# Designing an antibody Fv against UPF0434 protein EPN29_01445

Target, the bacterial UPF0434 protein EPN29_01445: MKVGPVLLVEDYDAEVISEELLEVLACPKCHTKVEFKEPDRLRCPQCKVVYPIVDGIPVMLIEAAKPE

Starting Fv, with heavy chain (HC) and light chain (LC) each numbered sequentially: VH: EVQLVESGGGLVQPGGSLRLSCAASGYTISDYIMHWVRQAPGKGLEWVGYNNALNGYTNYNEKFKGRFTISSDKSKNTAYLQMNSLRAEDTAVYYCSRESFPYGFDYWGQGTLVTVSS VL: DIQMTQSPSSLSASVGDRVTITCRASQAISSLLAWYQQKPGKAPKLLIYSASSLQTGVPSRFSGSGSGTDFTLTISSLQPEDFATYYCQEELSTEYTFGQGTKVEIK

A model of the two together, with the target as the first chain:
């Protein structure tokens, strides 16, 4: 892990988001637990948006949200 | 039809407490974030805070932390703003509003007036 | 900690005028900005979301533009019902900051 101003989630299994990670992920806007949406999205059911997963890394940034 | 109706405003002395209600109809409050926004007479809009009725998470404007508490009751489809240790500068019309991120605050109540006066 | 500054604080205009109101964010907010209209004694009404998208039922003379820190609301031909106060609001943070408002008055 490279030390810097930003911590990145390390490479979890590139084919599947781990169940352990999914249990702790929350929407950056409203803190609702997000749901995995195949193949490469995380859904906030409260905000009704999706966040991308890029190269196995969740992009949990408010500006990355897209309407579902 | 989505509708928000605030109630519970009135005259209260400094140091007093008041609870405002926001009754929602036409949708389920646990499906959207509910905000409280206030407006002092002749002044602009000021965000107070929100409650996530799904999981109980709240967030407040730091200005009000410790004095105001936002909550909800899903069985009554109603949000609440509990205001304690009220001051004259808390005199305002208080609105509830629904957020439809990223589409803004799409529904507003008509507001309820709180007057804090000796 | 995002501050929103509107310009001007007030303006006077005639029916038919083109009106431009600006909003500046203290840091970049992408296009996550909304505009609201408020008439005396009434609740605010959403006009524009995502900087430039027109809310359903809002007349096409209203338009929004900008991204990053500088945003503009334009009324292409002012109508009598447009005399009101206008507010911008950032939607990036979890603090939901409003601008201080711009009052549009009849000249």

All structures and all effects of the edits were computational predictions, and none was measured.

## Variant 1

The predicted affinity conferred by alanine in place of HC Tyr57, leucine in place of HC Phe101, asparagine in place of LC Ser30 and phenylalanine in place of LC Leu32 fell far below that of the starting design.

Originally, Tyr57 lay against target His31, Phe101 against target Lys29, Cys47, Val49, Ile62 and Ala65, and Leu32 against target Ile62 and Glu63, which Ser30 only grazed. The variant could not be placed reliably. Shrinking two aromatics may have cost packing, but no edit could be blamed individually.

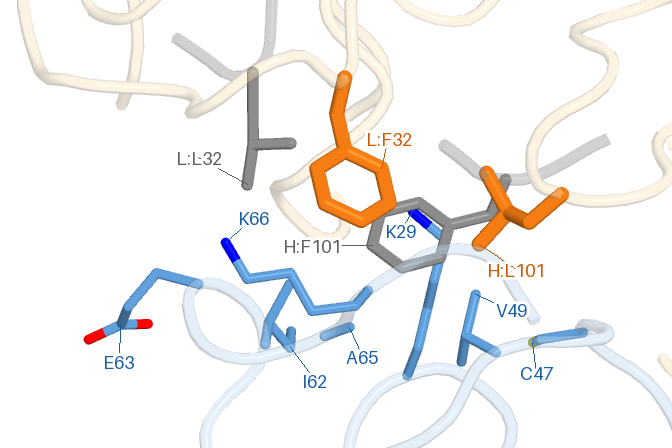
Leucine in place of HC Phe101 and phenylalanine in place of LC Leu32 near target Lys29, Val49 and Ile62, with old side chains gray, new ones orange and target residues blue. Only one of the repeated predictions is pictured each time, with dashes for its possible hydrogen bonds; the text goes by what most predictions agree on, which may be fewer bonds.

## Variant 2

For binding, threonine in place of HC Ser30 was predicted to be about neutral. Both residues hydrogen-bonded to target Gln46 through their backbone, which presumably made the added methyl irrelevant. The starting design remained the current lead.

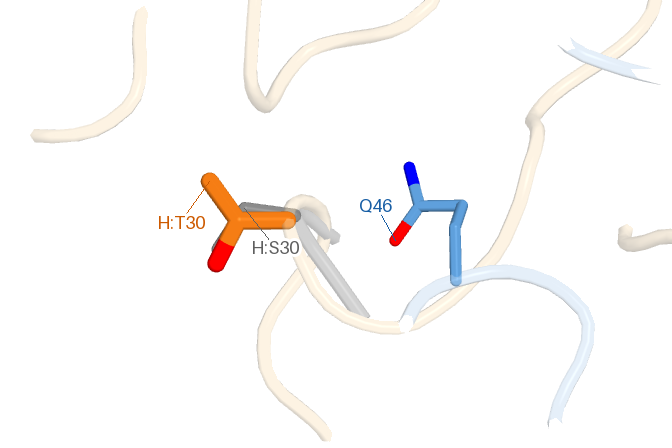
Threonine in place of HC Ser30, beside target Gln46.

## Variant 3

This variant had glutamine in place of HC Asp31, aspartate in place of both HC Tyr32 and HC Tyr50, and proline in place of HC Tyr57. The predicted outcome was a loss of affinity.

In the current lead, the Asp31 backbone and Tyr32 held target Lys48, Tyr50 hydrogen-bonded to the target Lys29 backbone, and Tyr57 met target His31. No dependable pose emerged, possibly because three rings were removed and charges placed where they could be buried.

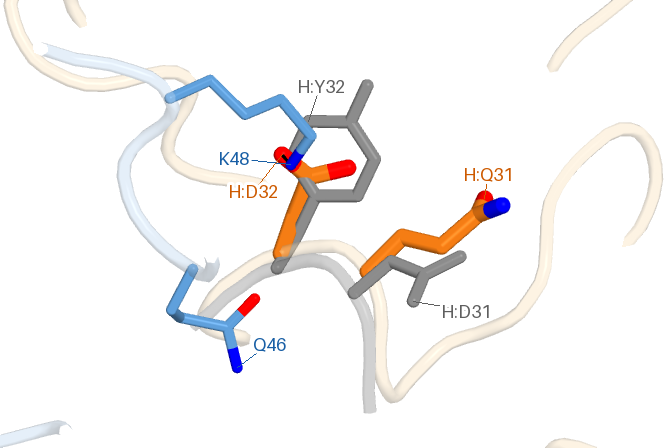
Aspartate in place of HC Tyr32 and glutamine in place of HC Asp31, near target Gln46 and Lys48.

## Variant 4

Next came tryptophan in place of HC Tyr32, aspartate in place of HC Asn55, glycine in place of HC Glu99 and valine in place of LC Thr94. Together they badly hurt predicted binding.

Tyr32 had rested on target Lys48, Thr94 on target Lys29, and Glu99 had brushed that same lysine. Asn55 had hydrogen-bonded to the target His31 backbone, and aspartate lacks its amide donor. With the variant's placement uncertain, the cause stayed unresolved.

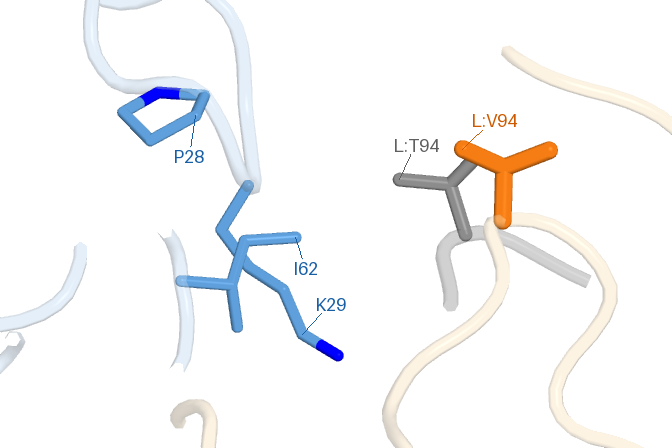
Valine in place of LC Thr94 near target Pro28, Lys29 and Ile62, with the variant superposed on the earlier design's pose.

## Variant 5

The modelled affinity with arginine in place of HC Asp31, glutamine in place of HC Asn52, phenylalanine in place of HC Tyr57 and arginine in place of LC Tyr96 trailed far behind the current lead's.

Again there was no trustworthy pose. Asp31 and Tyr96 had contacted target Lys48 and Lys29 respectively, so arginines there may have been repelled. The longer glutamine may also have overshot Asn52's hydrogen bonds to target Thr32, Gln46 and the Cys30 backbone.

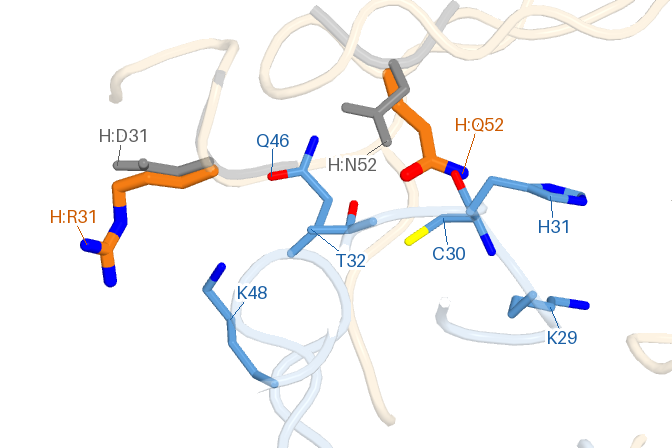
Glutamine in place of HC Asn52 and arginine in place of HC Asp31 near target Cys30, Thr32, Gln46 and Lys48, superposed on the earlier design's pose.

## Variant 6

Isoleucine in place of both HC Leu54 and LC Leu32 was roughly neutral for predicted binding. Ile54 settled against target Thr32 and Gln46, which leucine had only skimmed, and Ile32 kept the contacts with target Ile62 and Glu63. However, HC Asn52 stopped packing against target Gln46, as did LC Thr94 against target Lys29. Gains and losses apparently balanced, and neither edit was kept.

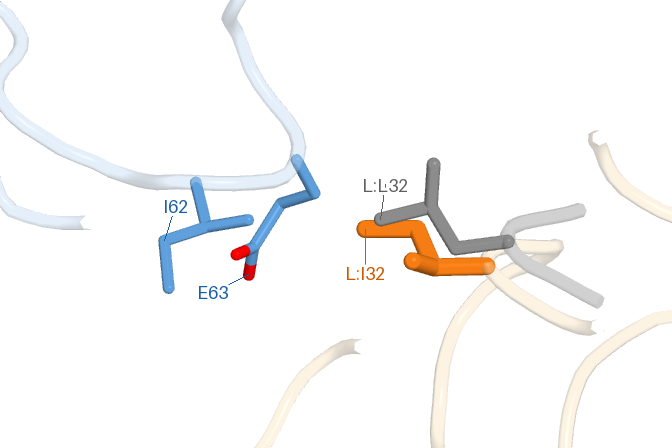
Isoleucine in place of LC Leu32, beside target Ile62 and Glu63.

## Variant 7

With tryptophan in place of LC Tyr96, the prediction was a loss of affinity. Either ring in this CDR-L3 position lay against target Lys29. HC Pro102 gained target Val49, but HC Ile33 and Asn52 lost packing with target Gln46, and LC Leu32 with target Glu63. The larger indole probably nudged the surrounding interface out of register.

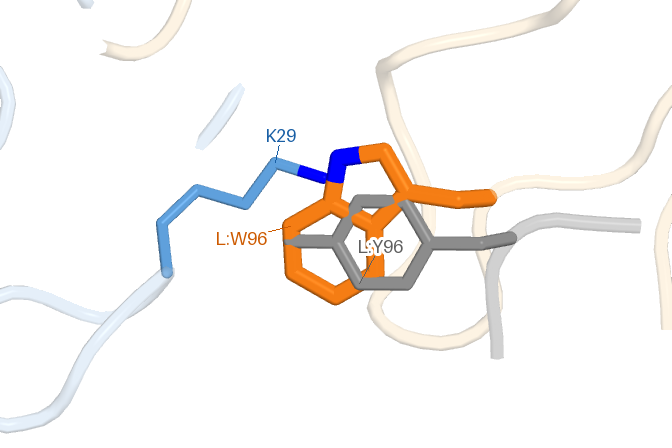
Tryptophan in place of LC Tyr96, beside target Lys29.

## Variant 8

Then came glycine in place of HC Phe101. It helped predicted binding, and the variant became the current lead.

The CDR-H3 phenylalanine had touched target Lys29, Cys47, Val49, Ile62 and Ala65. Glycine gave this up and made a backbone-to-backbone hydrogen bond with target Cys47, while HC Pro102 reached target Val49. HC Asn52 and LC Thr94 lost some packing. For all its contacts, the ring may have kept the loop's main chain from approaching the target.

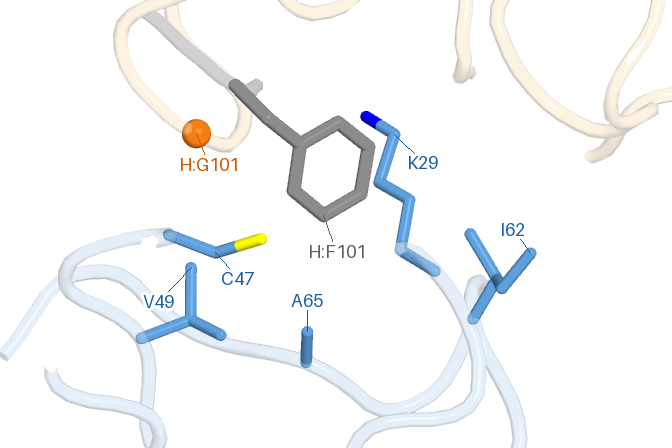
Glycine in place of HC Phe101, near target Lys29, Cys47, Val49, Ile62 and Ala65.

## Variant 9

The predicted affinity conferred by phenylalanine in place of HC Ile29, HC Tyr57 and LC Leu32, with leucine in place of HC Ile33, exceeded that of the current lead. All four edits were carried forward.

LC Phe32 lay across target Val49, Ala65, Lys66 and Pro67, a largely nonpolar strand surface, whereas leucine had faced the helix at Ile62 and Glu63. HC Phe57 added target Cys30 to its His31 contact, HC Leu33 stayed on Cys30, and HC position 29 still made no persistent contact.

Elsewhere, HC Asn55 and LC Leu92 gained hydrogen bonds to target Cys30 and Lys29 respectively, and HC Pro102 met target Lys48. HC Glu99 lost a salt bridge to target Lys29, and HC Tyr103 left target Pro67. LC Phe32 had also appeared in variant 1, so perhaps it needed the room that HC Gly101 opened, though no edit was isolated here.

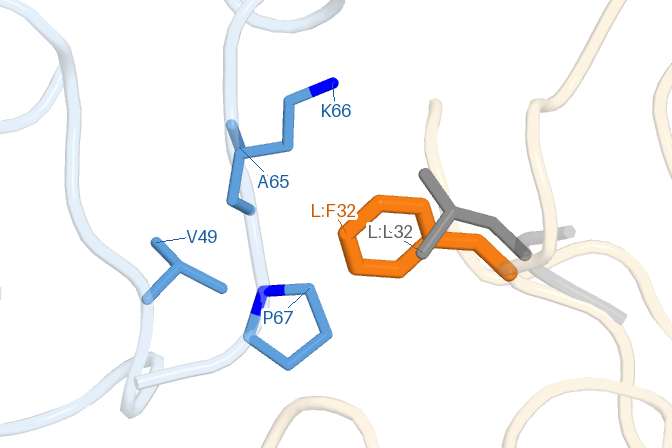
Phenylalanine in place of LC Leu32 near target Val49, Ala65, Lys66 and Pro67, with the old binder superposed on the new pose.

## Variant 10

For binding, leucine in place of HC Pro102 was computed to be detrimental. Proline had nestled against target Lys48 and Pro67, whereas leucine found no lasting contact, and LC Thr94 slipped off target Lys29. Hydrophobicity alone seemed insufficient, and proline's compact ring probably both fitted the site and shaped CDR-H3.

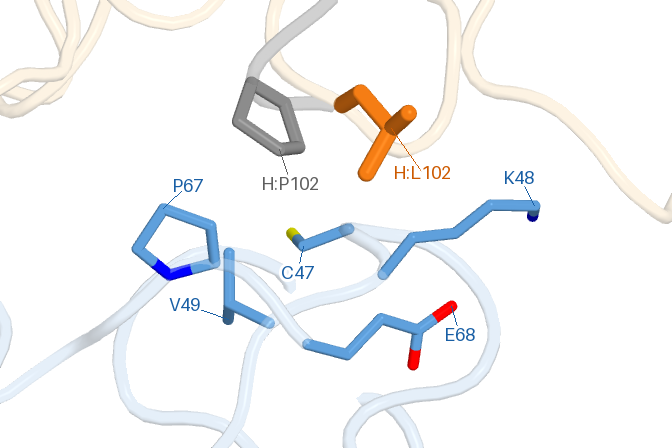
Leucine in place of HC Pro102, near target Lys48, Val49 and Pro67.

## Variant 11

This variant paired phenylalanine in place of HC Tyr50 with asparagine in place of LC Glu91. The predicted outcome was a gain of affinity, making it the current lead.

Position 50 traded its hydrogen bond to the target Lys29 backbone for packing against target Cys30. Position 91 kept its backbone hydrogen bond to target Lys29. Shedding a hydroxyl or a charge may have made burial cheaper, but the two contributions could not be separated.

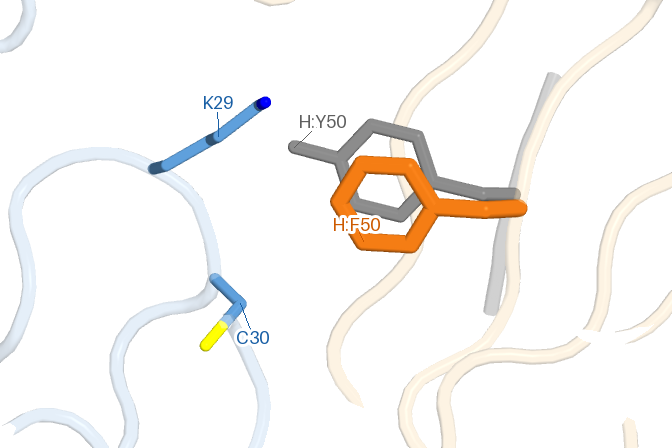
Phenylalanine in place of HC Tyr50, beside target Lys29 and Cys30.

## Variant 12

Threonine in place of HC Ser30 returned, now in the current lead. It left predicted binding essentially unchanged and was not kept. As before, the backbone hydrogen bond to target Gln46 survived the swap.

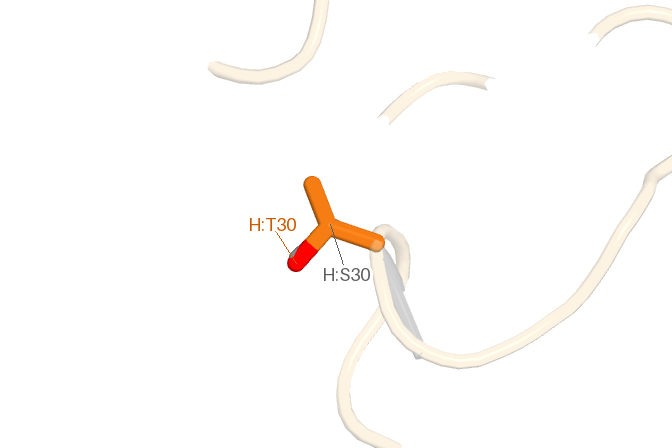
Threonine in place of HC Ser30, with no target residue near enough to be drawn.

## Variant 13

The expected affinity with threonine in place of HC Ser30, alanine in place of both HC Leu54 and HC Pro102, and asparagine in place of LC Ser31 trailed that of the current lead.

Ala54 hardly reached target Gln46, where leucine had packed. Ala102 exchanged proline's contacts for a main-chain hydrogen bond with target Cys47. HC Asp31 and Tyr32 released target Lys48, and LC Ser93 lost its bond to target Lys29. Thr30 still bonded to target Gln46 and LC position 31 still only grazed target Pro67, leaving the alanines as the likelier causes.

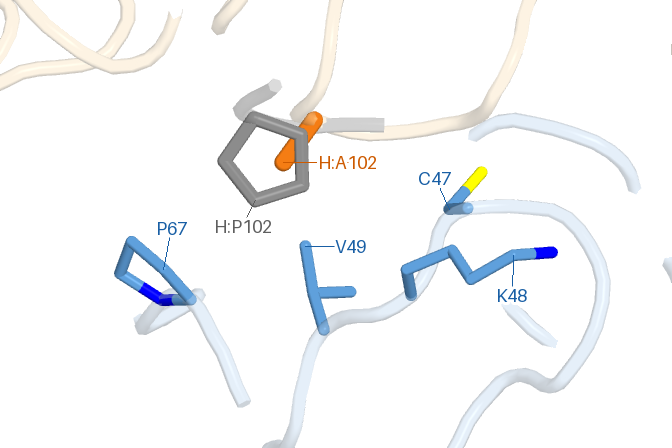
Alanine in place of HC Pro102, near target Cys47, Lys48 and Pro67.

## Variant 14

Serine in place of HC Pro102, together with asparagine in place of LC Ser93, was detrimental to modelled binding.

Ser102 hydrogen-bonded to target Lys29 and the Cys47 backbone, and the HC Tyr32 backbone gained a bond to target Gln46. Yet positions 31, 32 and 102 of the HC all lost target Lys48, HC Leu54 left target Gln46, and Asn93 lacked serine's backbone bond to target Lys29. The new polar contacts apparently did not repay these losses.

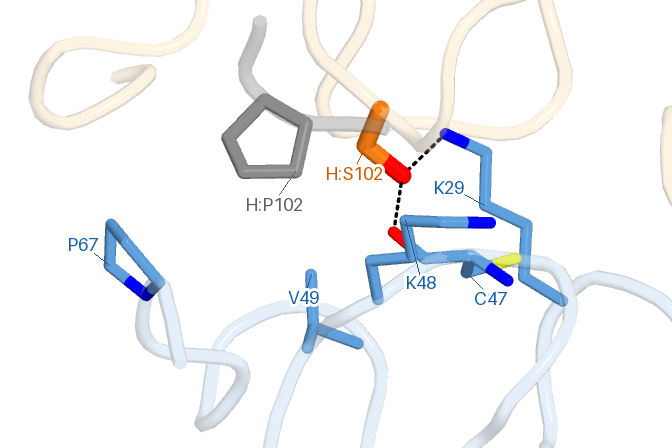
Serine in place of HC Pro102, near target Lys29, Cys47, Lys48 and Pro67.

## Variant 15

For valine in place of LC Phe32, the predicted result was lower affinity. Valine kept no steady hold on target Val49, Ala65, Lys66 or Pro67, and LC Ser93 lost its bond to target Lys29. This single edit showed that the CDR-L1 ring mattered in the current lead, probably because it could span that surface.

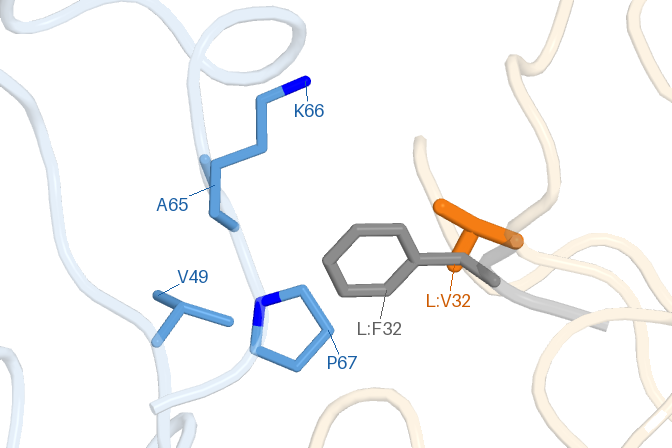
Valine in place of LC Phe32, near target Val49, Ala65, Lys66 and Pro67.

## Variant 16

Next was tyrosine in place of HC Phe57, a reversion. It made little difference to predicted binding, and phenylalanine stayed. Both rings covered target Cys30 and His31, suggesting that the hydroxyl was unimportant and that variant 9 owed its gain to other edits.

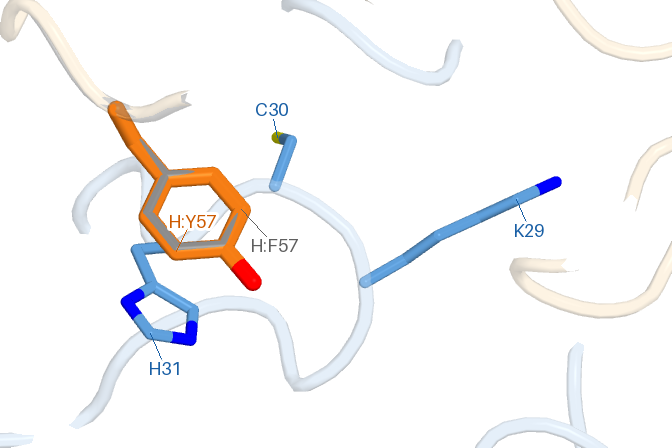
Tyrosine in place of HC Phe57, near target Lys29, Cys30 and His31.

## Variant 17

The computed affinity conferred by tyrosine in place of HC Asp31, serine in place of HC Leu54, arginine in place of HC Asn55 and phenylalanine in place of HC Gly101 fell far short of the current lead's.

No convincing pose was found. The edits put at risk Asp31's bond to target Lys48, Leu54's packing on target Gln46, and Asn55's bonds to the target Cys30 and His31 backbone. Gly101 had lightly touched target Cys47 and Lys48, and a restored ring may have competed with LC Phe32 for target Val49 and Ala65.

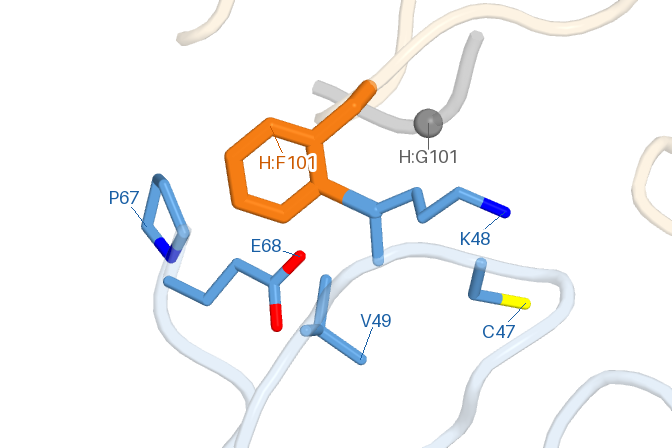
Phenylalanine in place of HC Gly101, near target Cys47, Lys48, Val49 and Pro67.

## Variant 18

For binding, alanine in place of HC Asn52 was predicted to be harmful. This CDR-H2 amide had hydrogen-bonded to target Thr32, Gln46 and the Cys30 backbone, whereas alanine merely brushed Cys30 and Gln46. HC Ser30 and LC Ser93 also lost their bonds to the target, suggesting that Asn52 steadied the wider interface.

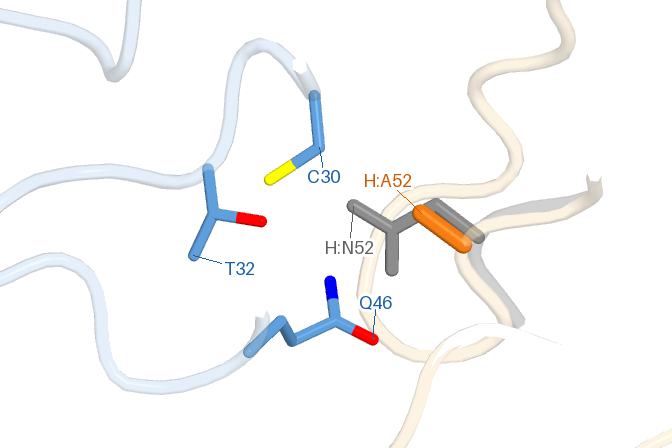
Alanine in place of HC Asn52, near target Cys30, Thr32 and Gln46.

## What this target wants from a binder

The best design was variant 11, with a confidently modelled interface and predicted binding far better than the start's. It carried HC Phe29, Leu33, Phe50, Phe57 and Gly101, and LC Phe32 and Asn91.

Final sequence: VH: EVQLVESGGGLVQPGGSLRLSCAASGYTFSDYLMHWVRQAPGKGLEWVGFNNALNGFTNYNEKFKGRFTISSDKSKNTAYLQMNSLRAEDTAVYYCSRESGPYGFDYWGQGTLVTVSS VL: DIQMTQSPSSLSASVGDRVTITCRASQAISSFLAWYQQKPGKAPKLLIYSASSLQTGVPSRFSGSGSGTDFTLTISSLQPEDFATYYCQENLSTEYTFGQGTKVEIK

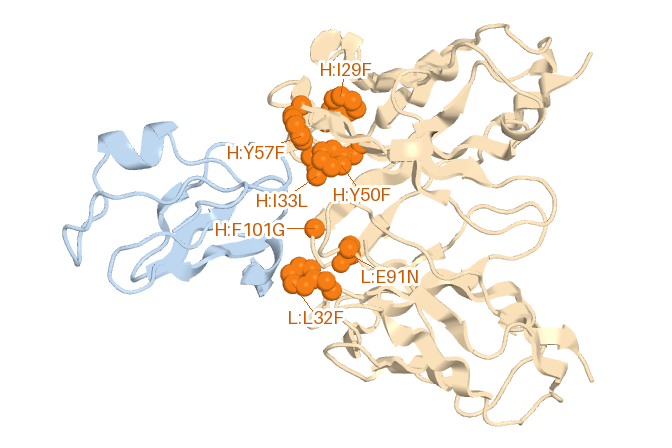
The final complex, with the target pale blue, the binder pale orange and side chains that differ from the start as orange spheres.

On the target's strands, the predictions favored glycine at HC 101, proline at HC 102 against target Lys48 and Pro67, and phenylalanine at LC 32 across target Val49 and Ala65 to Pro67.

Around target Cys30, His31, Thr32 and Gln46, they favored asparagine at HC 52 and accepted either phenylalanine or tyrosine at HC 57. HC Asn55 added hydrogen bonds and HC Leu33, Phe50 and Leu54 added nonpolar packing, though none was tested alone. Target Lys29 was held by the LC 91 to 93 backbone, Thr94 and Tyr96, while HC 30 took serine or threonine equally.

The predictions argued against a bulky HC 101, replacing HC Pro102, shrinking LC Phe32 or HC Asn52, and tryptophan at LC 96. More tentatively, they disfavored new charges at the interface, which appeared only in combined variants that lacked a reliable pose.